Designing an antibody Fv against a toxin-antitoxin protein

The target is a toxin-antitoxin protein from the bacterial candidate phyla.

Target sequence: MLKRFDEWNELKKNLQKYSMPPYFKPREIWWCHLGSNIGFEQDGKGADFARPVLVLNSYNRNIFLAVPLSSKIKPDNFYYKKIKYSNNRYSVIISQIRLLDSKRLIRKITTLDKKQFEEVRNCVKAII

Starting VH and VL, each numbered sequentially along its own chain: VH: EVQLQQSGAELVKPGASVKLSCKASGYTFTLSQYHWVKQRPGRGLEWIGRINTYDGDIKYNLKFKSKATLTVDKPSSTAYMQLSSLTSEDSAVYYCARDDLQTPDPEYYWGQGTTLTVSS VL: QAVVTQESALTTSPGETVTLTCRSSTGAVNDFNQPNWVQEKPRHLFTGLIGGTTYRVPGVPARFSGSLIGNKAALTITGAQTEDEAIYFCALTDQGPLVFGGGTKLTVL

A model of the two together, with the target as the first chain:
Amino acid sequence: MLKRFDEWNELKKNLQKYSMPPYFKPREIWWCHLGSNIGFEQDGKGADFARPVLVLNSYNRNIFLAVPLSSKIKPDNFYYKKIKYSNNRYSVIISQIRLLDSKRLIRKITTLDKKQFEEVRNCVKAII
Amino acid sequence: EVQLQQSGAELVKPGASVKLSCKASGYTFTLSQYHWVKQRPGRGLEWIGRINTYDGDIKYNLKFKSKATLTVDKPSSTAYMQLSSLTSEDSAVYYCARDDLQTPDPEYYWGQGTTLTVSS
Amino acid sequence: QAVVTQESALTTSPGETVTLTCRSSTGAVNDFNQPNWVQEKPRHLFTGLIGGTTYRVPGVPARFSGSLIGNKAALTITGAQTEDEAIYFCALTDQGPLVFGGGTKLTVL
Repeated sequence: MLKRFDEWNELKKNLQKYSMPPYFKPREIWWCHLGSNIGFEQDGKGADFARPVLVLNSYNRNIFLAVPLSSKIKPDNFYYKKIKYSNNRYSVIISQIRLLDSKRLIRKITTLDKKQFEEVRNCVKAII
Repeated sequence: EVQLQQSGAELVKPGASVKLSCKASGYTFTLSQYHWVKQRPGRGLEWIGRINTYDGDIKYNLKFKSKATLTVDKPSSTAYMQLSSLTSEDSAVYYCARDDLQTPDPEYYWGQGTTLTVSS
Repeated sequence: QAVVTQESALTTSPGETVTLTCRSSTGAVNDFNQPNWVQEKPRHLFTGLIGGTTYRVPGVPARFSGSLIGNKAALTITGAQTEDEAIYFCALTDQGPLVFGGGTKLTVL
């Protein structure tokens, strides 16, 4: 299966050169240029190589720790945690935790409530 | 199909306040933000600000920060903009645009506009 | 604050291809300016056409396409129709506020 690595590489160069990174905070959910990655590493979809991510923690104005979301619902286990915001359900992919730069952020979707956020944080802690 | 219905035309006196509304009808997109835009004759479009319908986050164009107040009523899917201390410079057509946040790219659905006339 | 510039008017004929452009005073337009296009028809009928650089809003006819050409955002109408006669606005973001161009009046004769 051929992944769109060359196409992603062009977007990646544009991100590096032109992106004007937004301000962001923990608990925020953002569309993010996740890219095209290797093997089973989580990819973004569509022309933007995009997937929603939940910001777990920020280390400075640029670098943050995040977990991607999927609209394909999975049972809760070591690697998946269901969340809900608005009237939609999602699975957080705990095992795909990533360190990312804010240049990848496209636009904010919303802020996850504190209770669910702490549940996700606990799931992350439990697998490291 | 999502349609936005804005409140009717307003004729108000200088110094007053007015509250404009923008209501979504049809099938509901639950994850959205509302933008407000001003159009004066012969003068393009000016962005006023936007509000996120779920977490209530607001951004204003600094030009309008002391003029406009954005709110939402989640149960009715209605966005509001209050304009205060009206002057003749506030006479314009005001639009709302609903941005569907379920895509990484903006997806705007526009209301029909509300004409505001401020006249002494 | 950026100034967003569009052609004031363009004329085309049914079946022809026409391209409208959108320029920023602060530099080259790219995806991170989130260029988008809206059509205004008489009686304040606004229709979002393109979100971001290339994303066609669902329900918008396929003859409308968005792109970047050189240092500008572009809206191309391939095979213009008489009902495409309208005013077309582009909007760009410049680190916060959304800035609209002055609009292009498209005449289809």

All structures and effects described here are computed predictions, not experimental measurements.

Design 1. VH Thr30Tyr/Leu101Val is expected to hurt binding badly relative to the starting design, our first reference. Thr30 in CDR-H1 hydrogen-bonds to target Ser86, and Leu101 in CDR-H3 to target Trp31, both through the antibody's backbone. Such bonds can in principle survive a change of side chain, yet the variant cannot be placed reliably on the target. The bulky tyrosine or the β-branched valine may disturb its loop, but we cannot tell which. The reference stays.

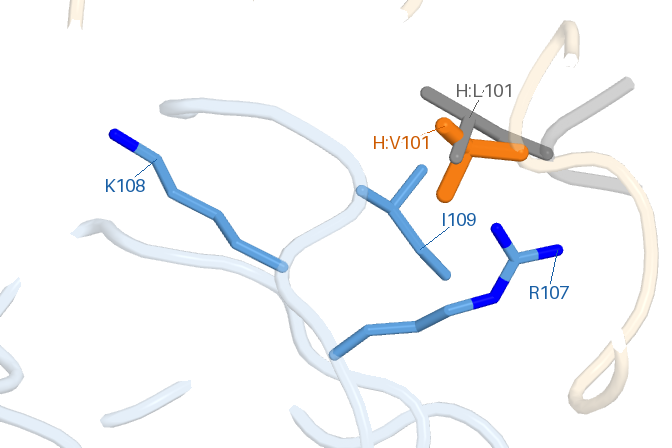
VH Leu101Val near target Arg107, Lys108 and Ile109, with the old side chain in gray, the new one in orange and target residues in blue. Throughout, dashed lines are the polar contacts of just the one model drawn; some don't hold up in repeat predictions, and the text doesn't count them.

Design 2. VH Tyr54Trp with VL Asp31Glu is expected to help. In CDR-H2, Trp54 lies against target Tyr85, Ser86 and Thr110 just as the tyrosine did, and its larger ring may cover them more fully. In CDR-L1, Asp31 had no steady partner, while the longer Glu31 just grazes target Leu11 and Asn14. VL Asp94 also comes to rest on target Met20. Neither mutation can take the credit alone, and both enter the new reference.

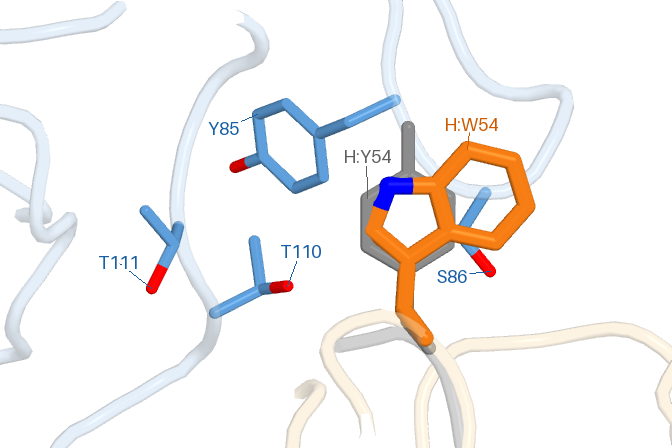
VH Tyr54Trp with target Tyr85, Ser86, Thr110 and Thr111.

Design 3. Combining VH Leu31Tyr with VL Gln95Tyr is expected to hurt severely. In the reference, VH Leu31 nestles against target Tyr85, Ser86 and Ile109, and Gln95 in CDR-L3 touches target Pro22. With tyrosines at both sites, the model finds no trustworthy binding arrangement. A large, rigid ring may not fit where a more flexible side chain did, though this pair does not show which site objects. Neither mutation is kept.

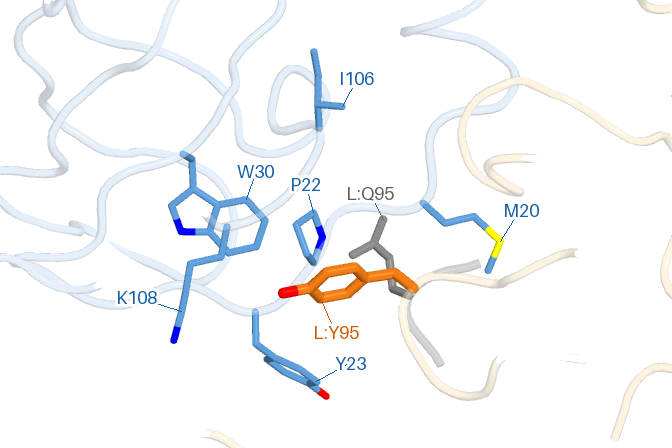
VL Gln95Tyr laid onto the earlier design's pose, near target Met20, Pro22, Tyr23 and Ile106.

Design 4. VH Asp99Gly is expected to hurt a great deal. Asp99 in CDR-H3 forms a salt bridge with target Arg107, which also receives hydrogen bonds from the backbone of that loop. Glycine removes the negative charge and adds flexibility, and the predicted complex becomes unreliable. Because this is a single mutation, it shows that the position matters, probably because the carboxylate holds the arginine amid the loop. Asp99 stays.

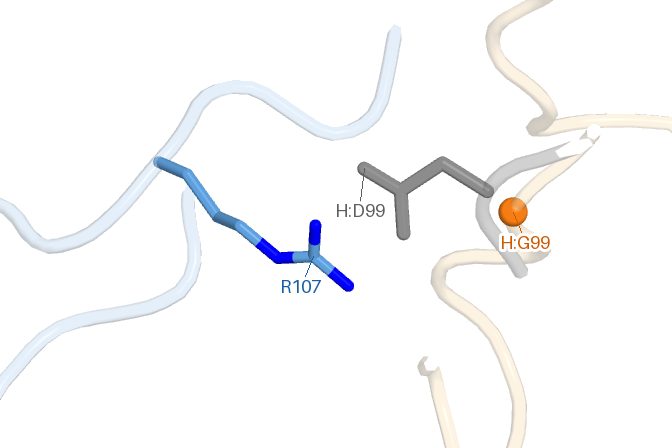
VH Asp99Gly laid onto the earlier design's pose, beside target Arg107.

Design 5. On its own, VH Leu31Tyr is expected to hurt heavily. Leucine's packing against target Tyr85, Ser86 and Ile109 gives way to a complex that cannot be modelled with confidence. This mutation is therefore enough to account for design 3, and the effect of VL Gln95Tyr remains unknown. The likely lesson is that the space here is too tight for a tyrosine ring. The reference is unchanged.

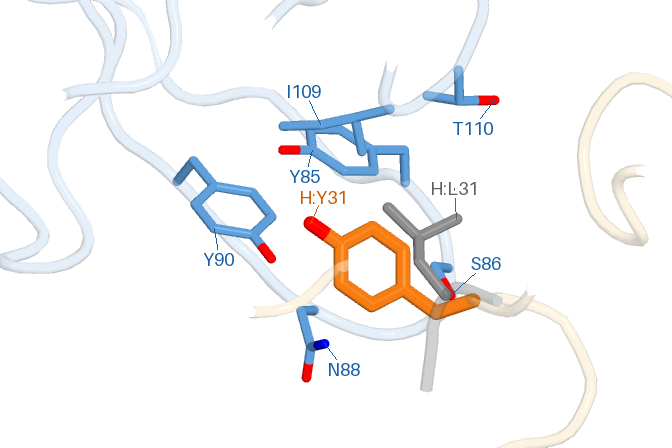
VH Leu31Tyr among target Tyr85, Ser86, Asn88, Tyr90, Ile109 and Thr110.

Design 6. With VH Gln33Glu/Asp99Tyr, the expected effect is to hurt binding sharply. Gln33 in CDR-H1 only brushes target Arg107, so a glutamate there could conceivably replace the charge that Asp99Tyr removes. No such rescue appears, as the variant has no dependable position on the target. Losing the Asp99 salt bridge is a plausible cause, given design 4, although Glu33 is not tested separately. Both mutations are dropped.

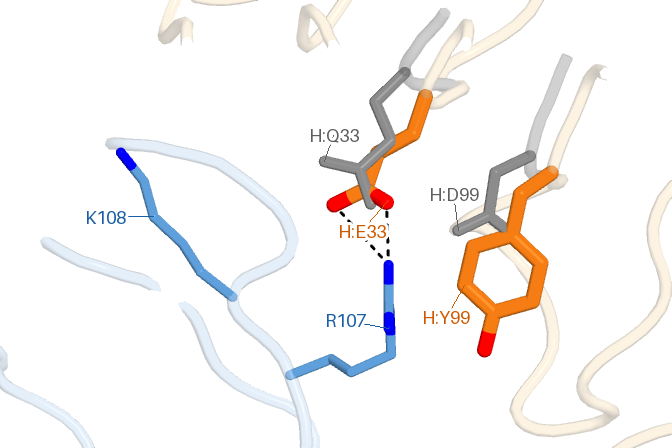
VH Gln33Glu/Asp99Tyr beside target Arg107 and Lys108.

Design 7. VH Asn52Leu is expected to hurt markedly. Asn52 in CDR-H2 hydrogen-bonds to the backbone of target Ile109, in a strand. Leucine is similar in size but has no polar group to make that bond, and it leans on target Lys108 instead. VL Phe32 picks up a contact with target Leu11, yet the added packing does not make up the loss. This suggests that the strand's backbone needs a polar partner, and Asn52 is retained.

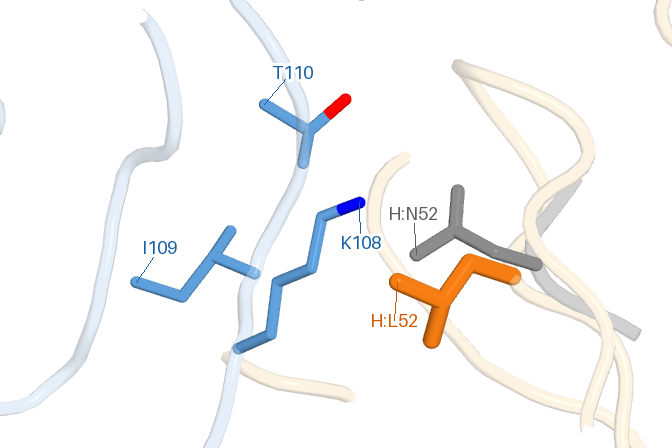
VH Asn52Leu next to target Lys108, Ile109 and Thr110.

Design 8. The pair VH Asp99Ala/Asp100Glu is expected to hurt greatly. Both residues engage target Arg107 in the reference, Asp99 by its salt bridge and Asp100 through its backbone. Afterwards, no convincing complex emerges. A longer acid next door apparently cannot stand in for Asp99, though Glu100 may do harm of its own. Glycine, tyrosine and alanine at position 99 all lack the carboxylate, and all fare alike. The reference holds.

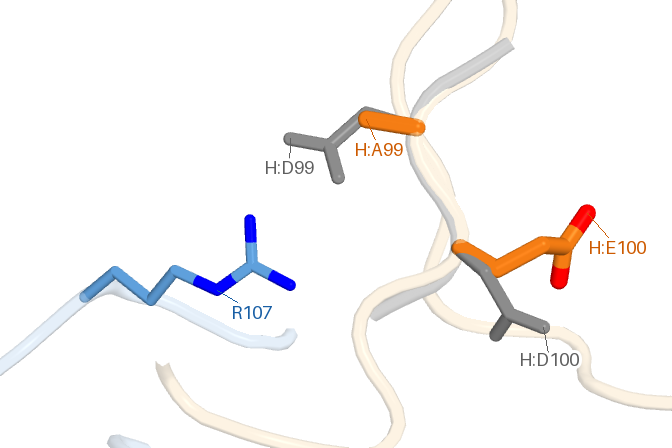
VH Asp99Ala/Asp100Glu laid onto the earlier design's pose, with target Arg107.

Design 9. VL Phe32Tyr is expected to help. In CDR-L1, Phe32 packed against target Asn14, Leu15, Tyr18 and Ser19. Tyr32 keeps Tyr18 and Ser19 but shifts along the target loop to Met20, Pro21 and Pro22, and it reaches Lys103, hydrogen-bonding to that residue's backbone. Neighbouring VL Glu31 now rests on target Tyr18 and hydrogen-bonds to target His33. The added hydroxyl probably anchors the ring where it packs more extensively. This design becomes the reference.

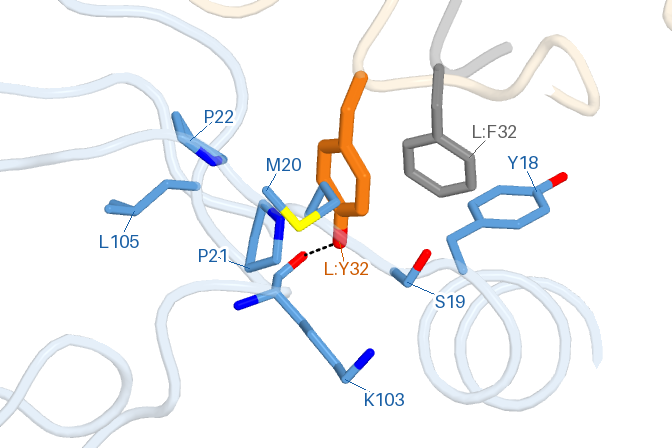
VL Phe32Tyr with target residues Tyr18 through Pro22, Lys103 and Leu105.

Design 10. VH Pro104Glu together with VL Asn30Tyr is expected to hurt substantially. Pro104 in CDR-H3 sits against target Trp31, Asp48, Ala50 and Ile106, with its backbone bonded to target Arg107, while VL Asn30 touches target Tyr18. The variant's placement is too uncertain to read contacts from. Glutamate would give up proline's rigidity and bring a negative charge to a largely nonpolar patch beside Asp48. That is a reasonable explanation, but Tyr30 may contribute, and neither is carried forward.

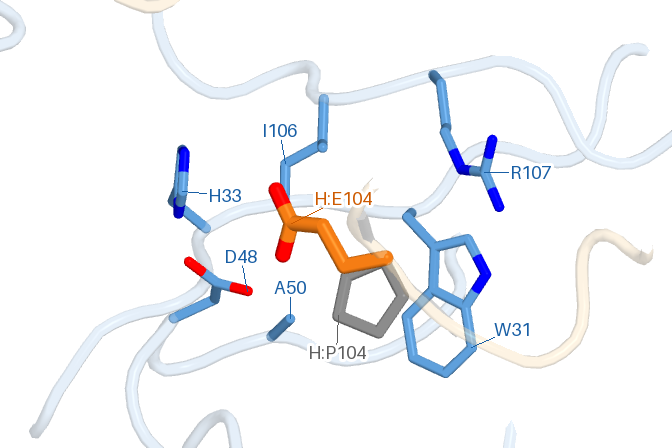
VH Pro104Glu laid onto the earlier design's pose, among target Trp31, His33, Asp48, Ala50, Ile106 and Arg107.

Design 11. VH Leu31Gly/Asp105Phe is expected to help. Asp105 in CDR-H3 made a backbone hydrogen bond to target Arg107 but sat close to the like charge of target Asp48. Phe105 loses that bond, removes the repulsion and packs on target His33, Asp48 and Ile106. Gly31 gives up leucine's packing and only skims target Ser86, so that packing appears dispensable. Nearby, VH Trp54 trades target Thr110 for Asn87. VH Asp55 loses its salt bridge to target Lys108 and its bond to the Thr111 side chain, but gains a bond to Thr110. VL Asn30 adds a hydrogen bond to the backbone of target Ser19. Relief of the charge clash is an appealing explanation, though the mutations are not separated. Both join the reference.

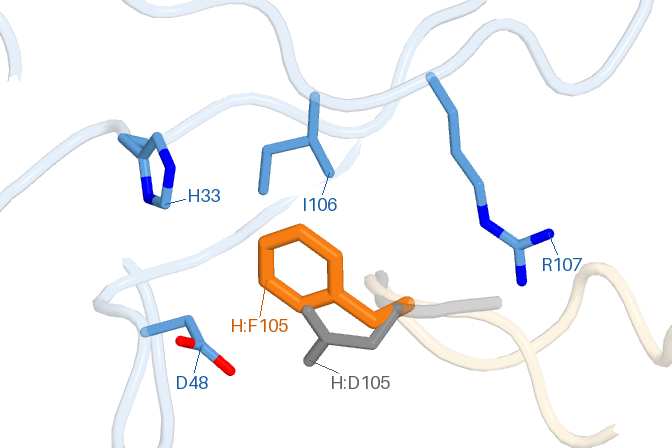
VH Asp105Phe with target His33, Asp48, Ile106 and Arg107.

Design 12. VH Phe105Leu/Pro106Asp is expected to hurt considerably. Leu105 restores the backbone bond to target Arg107 but loses the ring's packing on target His33, Asp48 and Ile106. Pro106 lay against Arg107, and Asp106 forms a salt bridge with it instead. VH Asp55 and Trp54 recover their earlier contacts, while VL Asn30 and Glu31 let go of target Tyr18, and Asn30 of Ser19 too. New salt bridges are thus no guarantee of progress. Lost packing and a looser CDR-H3 may outweigh them, and the reference stands.

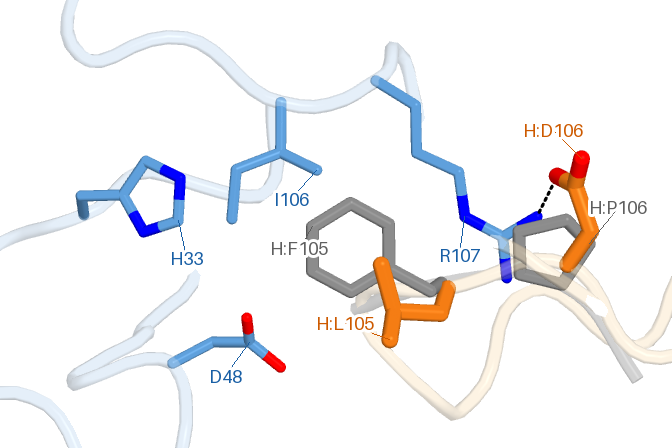
VH Phe105Leu/Pro106Asp near target His33, Asp48, Ile106 and Arg107.

Design 13. Pairing VH Thr103Ile with VL Tyr32Asp is expected to hurt strongly. Ile103 in CDR-H3 keeps the backbone bonds to target Trp31 and Arg107 but lacks the hydroxyl that threonine offered Arg107. Asp32 hydrogen-bonds to target Ser19 and the Met20 backbone, yet no longer reaches Tyr18, Pro21, Pro22 or Lys103. Some backbone bonds appear elsewhere, while VH Phe105 leaves target His33 and VL Glu31 leaves target Tyr18. Small polar contacts seem a poor exchange for broad aromatic packing, although either mutation could be responsible. Both are discarded.

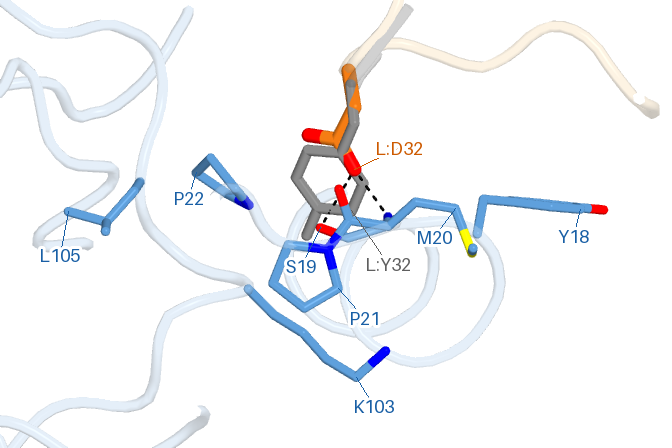
VL Tyr32Asp beside target residues Tyr18 through Pro22, Lys103 and Leu105.

Design 14. VH Pro104Asp with VL Tyr32Trp is expected to hurt badly. In the reference, Pro104 rests on target Trp31 and Ala50, and Tyr32 spans the target's Tyr18 to Pro22 loop while bonding to the Lys103 backbone. The variant yields no credible complex. As in design 10, an acid replaces Pro104, which may be the common cause. Tryptophan also lacks tyrosine's hydroxyl and needs more room, but its own effect is unresolved. The reference remains.

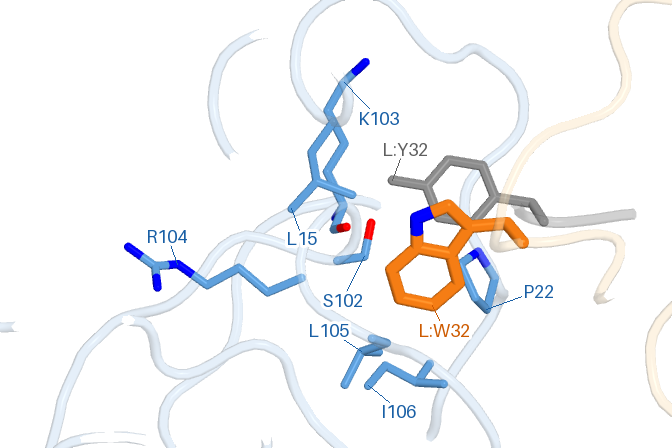
VL Tyr32Trp laid onto the earlier design's pose, near target Leu15, Pro22 and Ser102 through Ile106.

The best overall is design 11, carrying VH Leu31Gly/Tyr54Trp/Asp105Phe and VL Asp31Glu/Phe32Tyr. It is predicted to bind far better than the starting design, with a confidently modelled interface.

Final sequences: VH: EVQLQQSGAELVKPGASVKLSCKASGYTFTGSQYHWVKQRPGRGLEWIGRINTWDGDIKYNLKFKSKATLTVDKPSSTAYMQLSSLTSEDSAVYYCARDDLQTPFPEYYWGQGTTLTVSS VL: QAVVTQESALTTSPGETVTLTCRSSTGAVNEYNQPNWVQEKPRHLFTGLIGGTTYRVPGVPARFSGSLIGNKAALTITGAQTEDEAIYFCALTDQGPLVFGGGTKLTVL

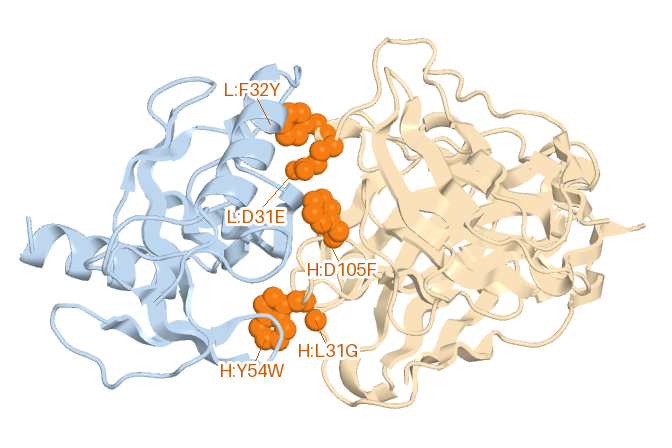
The whole final complex, with the target in pale blue, the antibody in pale orange and side chains that differ from the start as orange spheres.

The predictions favor a binder built around target Arg107 and its strand. Arg107 calls for an acid at VH 99, supported by the CDR-H3 backbone and the hydroxyl of VH Thr103. Further along, the backbone of target Ile109 wants a hydrogen-bonding side chain such as VH Asn52. Aromatic rings suit the surrounding surfaces, most clearly VL Tyr32 on the target's Tyr18 to Pro22 loop, where it can also bond to Lys103. With support only from paired mutations, the predictions also favor VH Phe105 against target His33, Asp48 and Ile106, VH Trp54 over target Tyr85 and Ser86, VL Glu31 beside target His33, and proline at VH 104 and 106.

They argue against removing the acid at VH 99, putting leucine at VH 52, or putting tyrosine at VH 31, where leucine and glycine are both accommodated. More tentatively, they disfavor acids at VH 104 and 105, near target Asp48, and trading aromatic packing for extra polar contacts.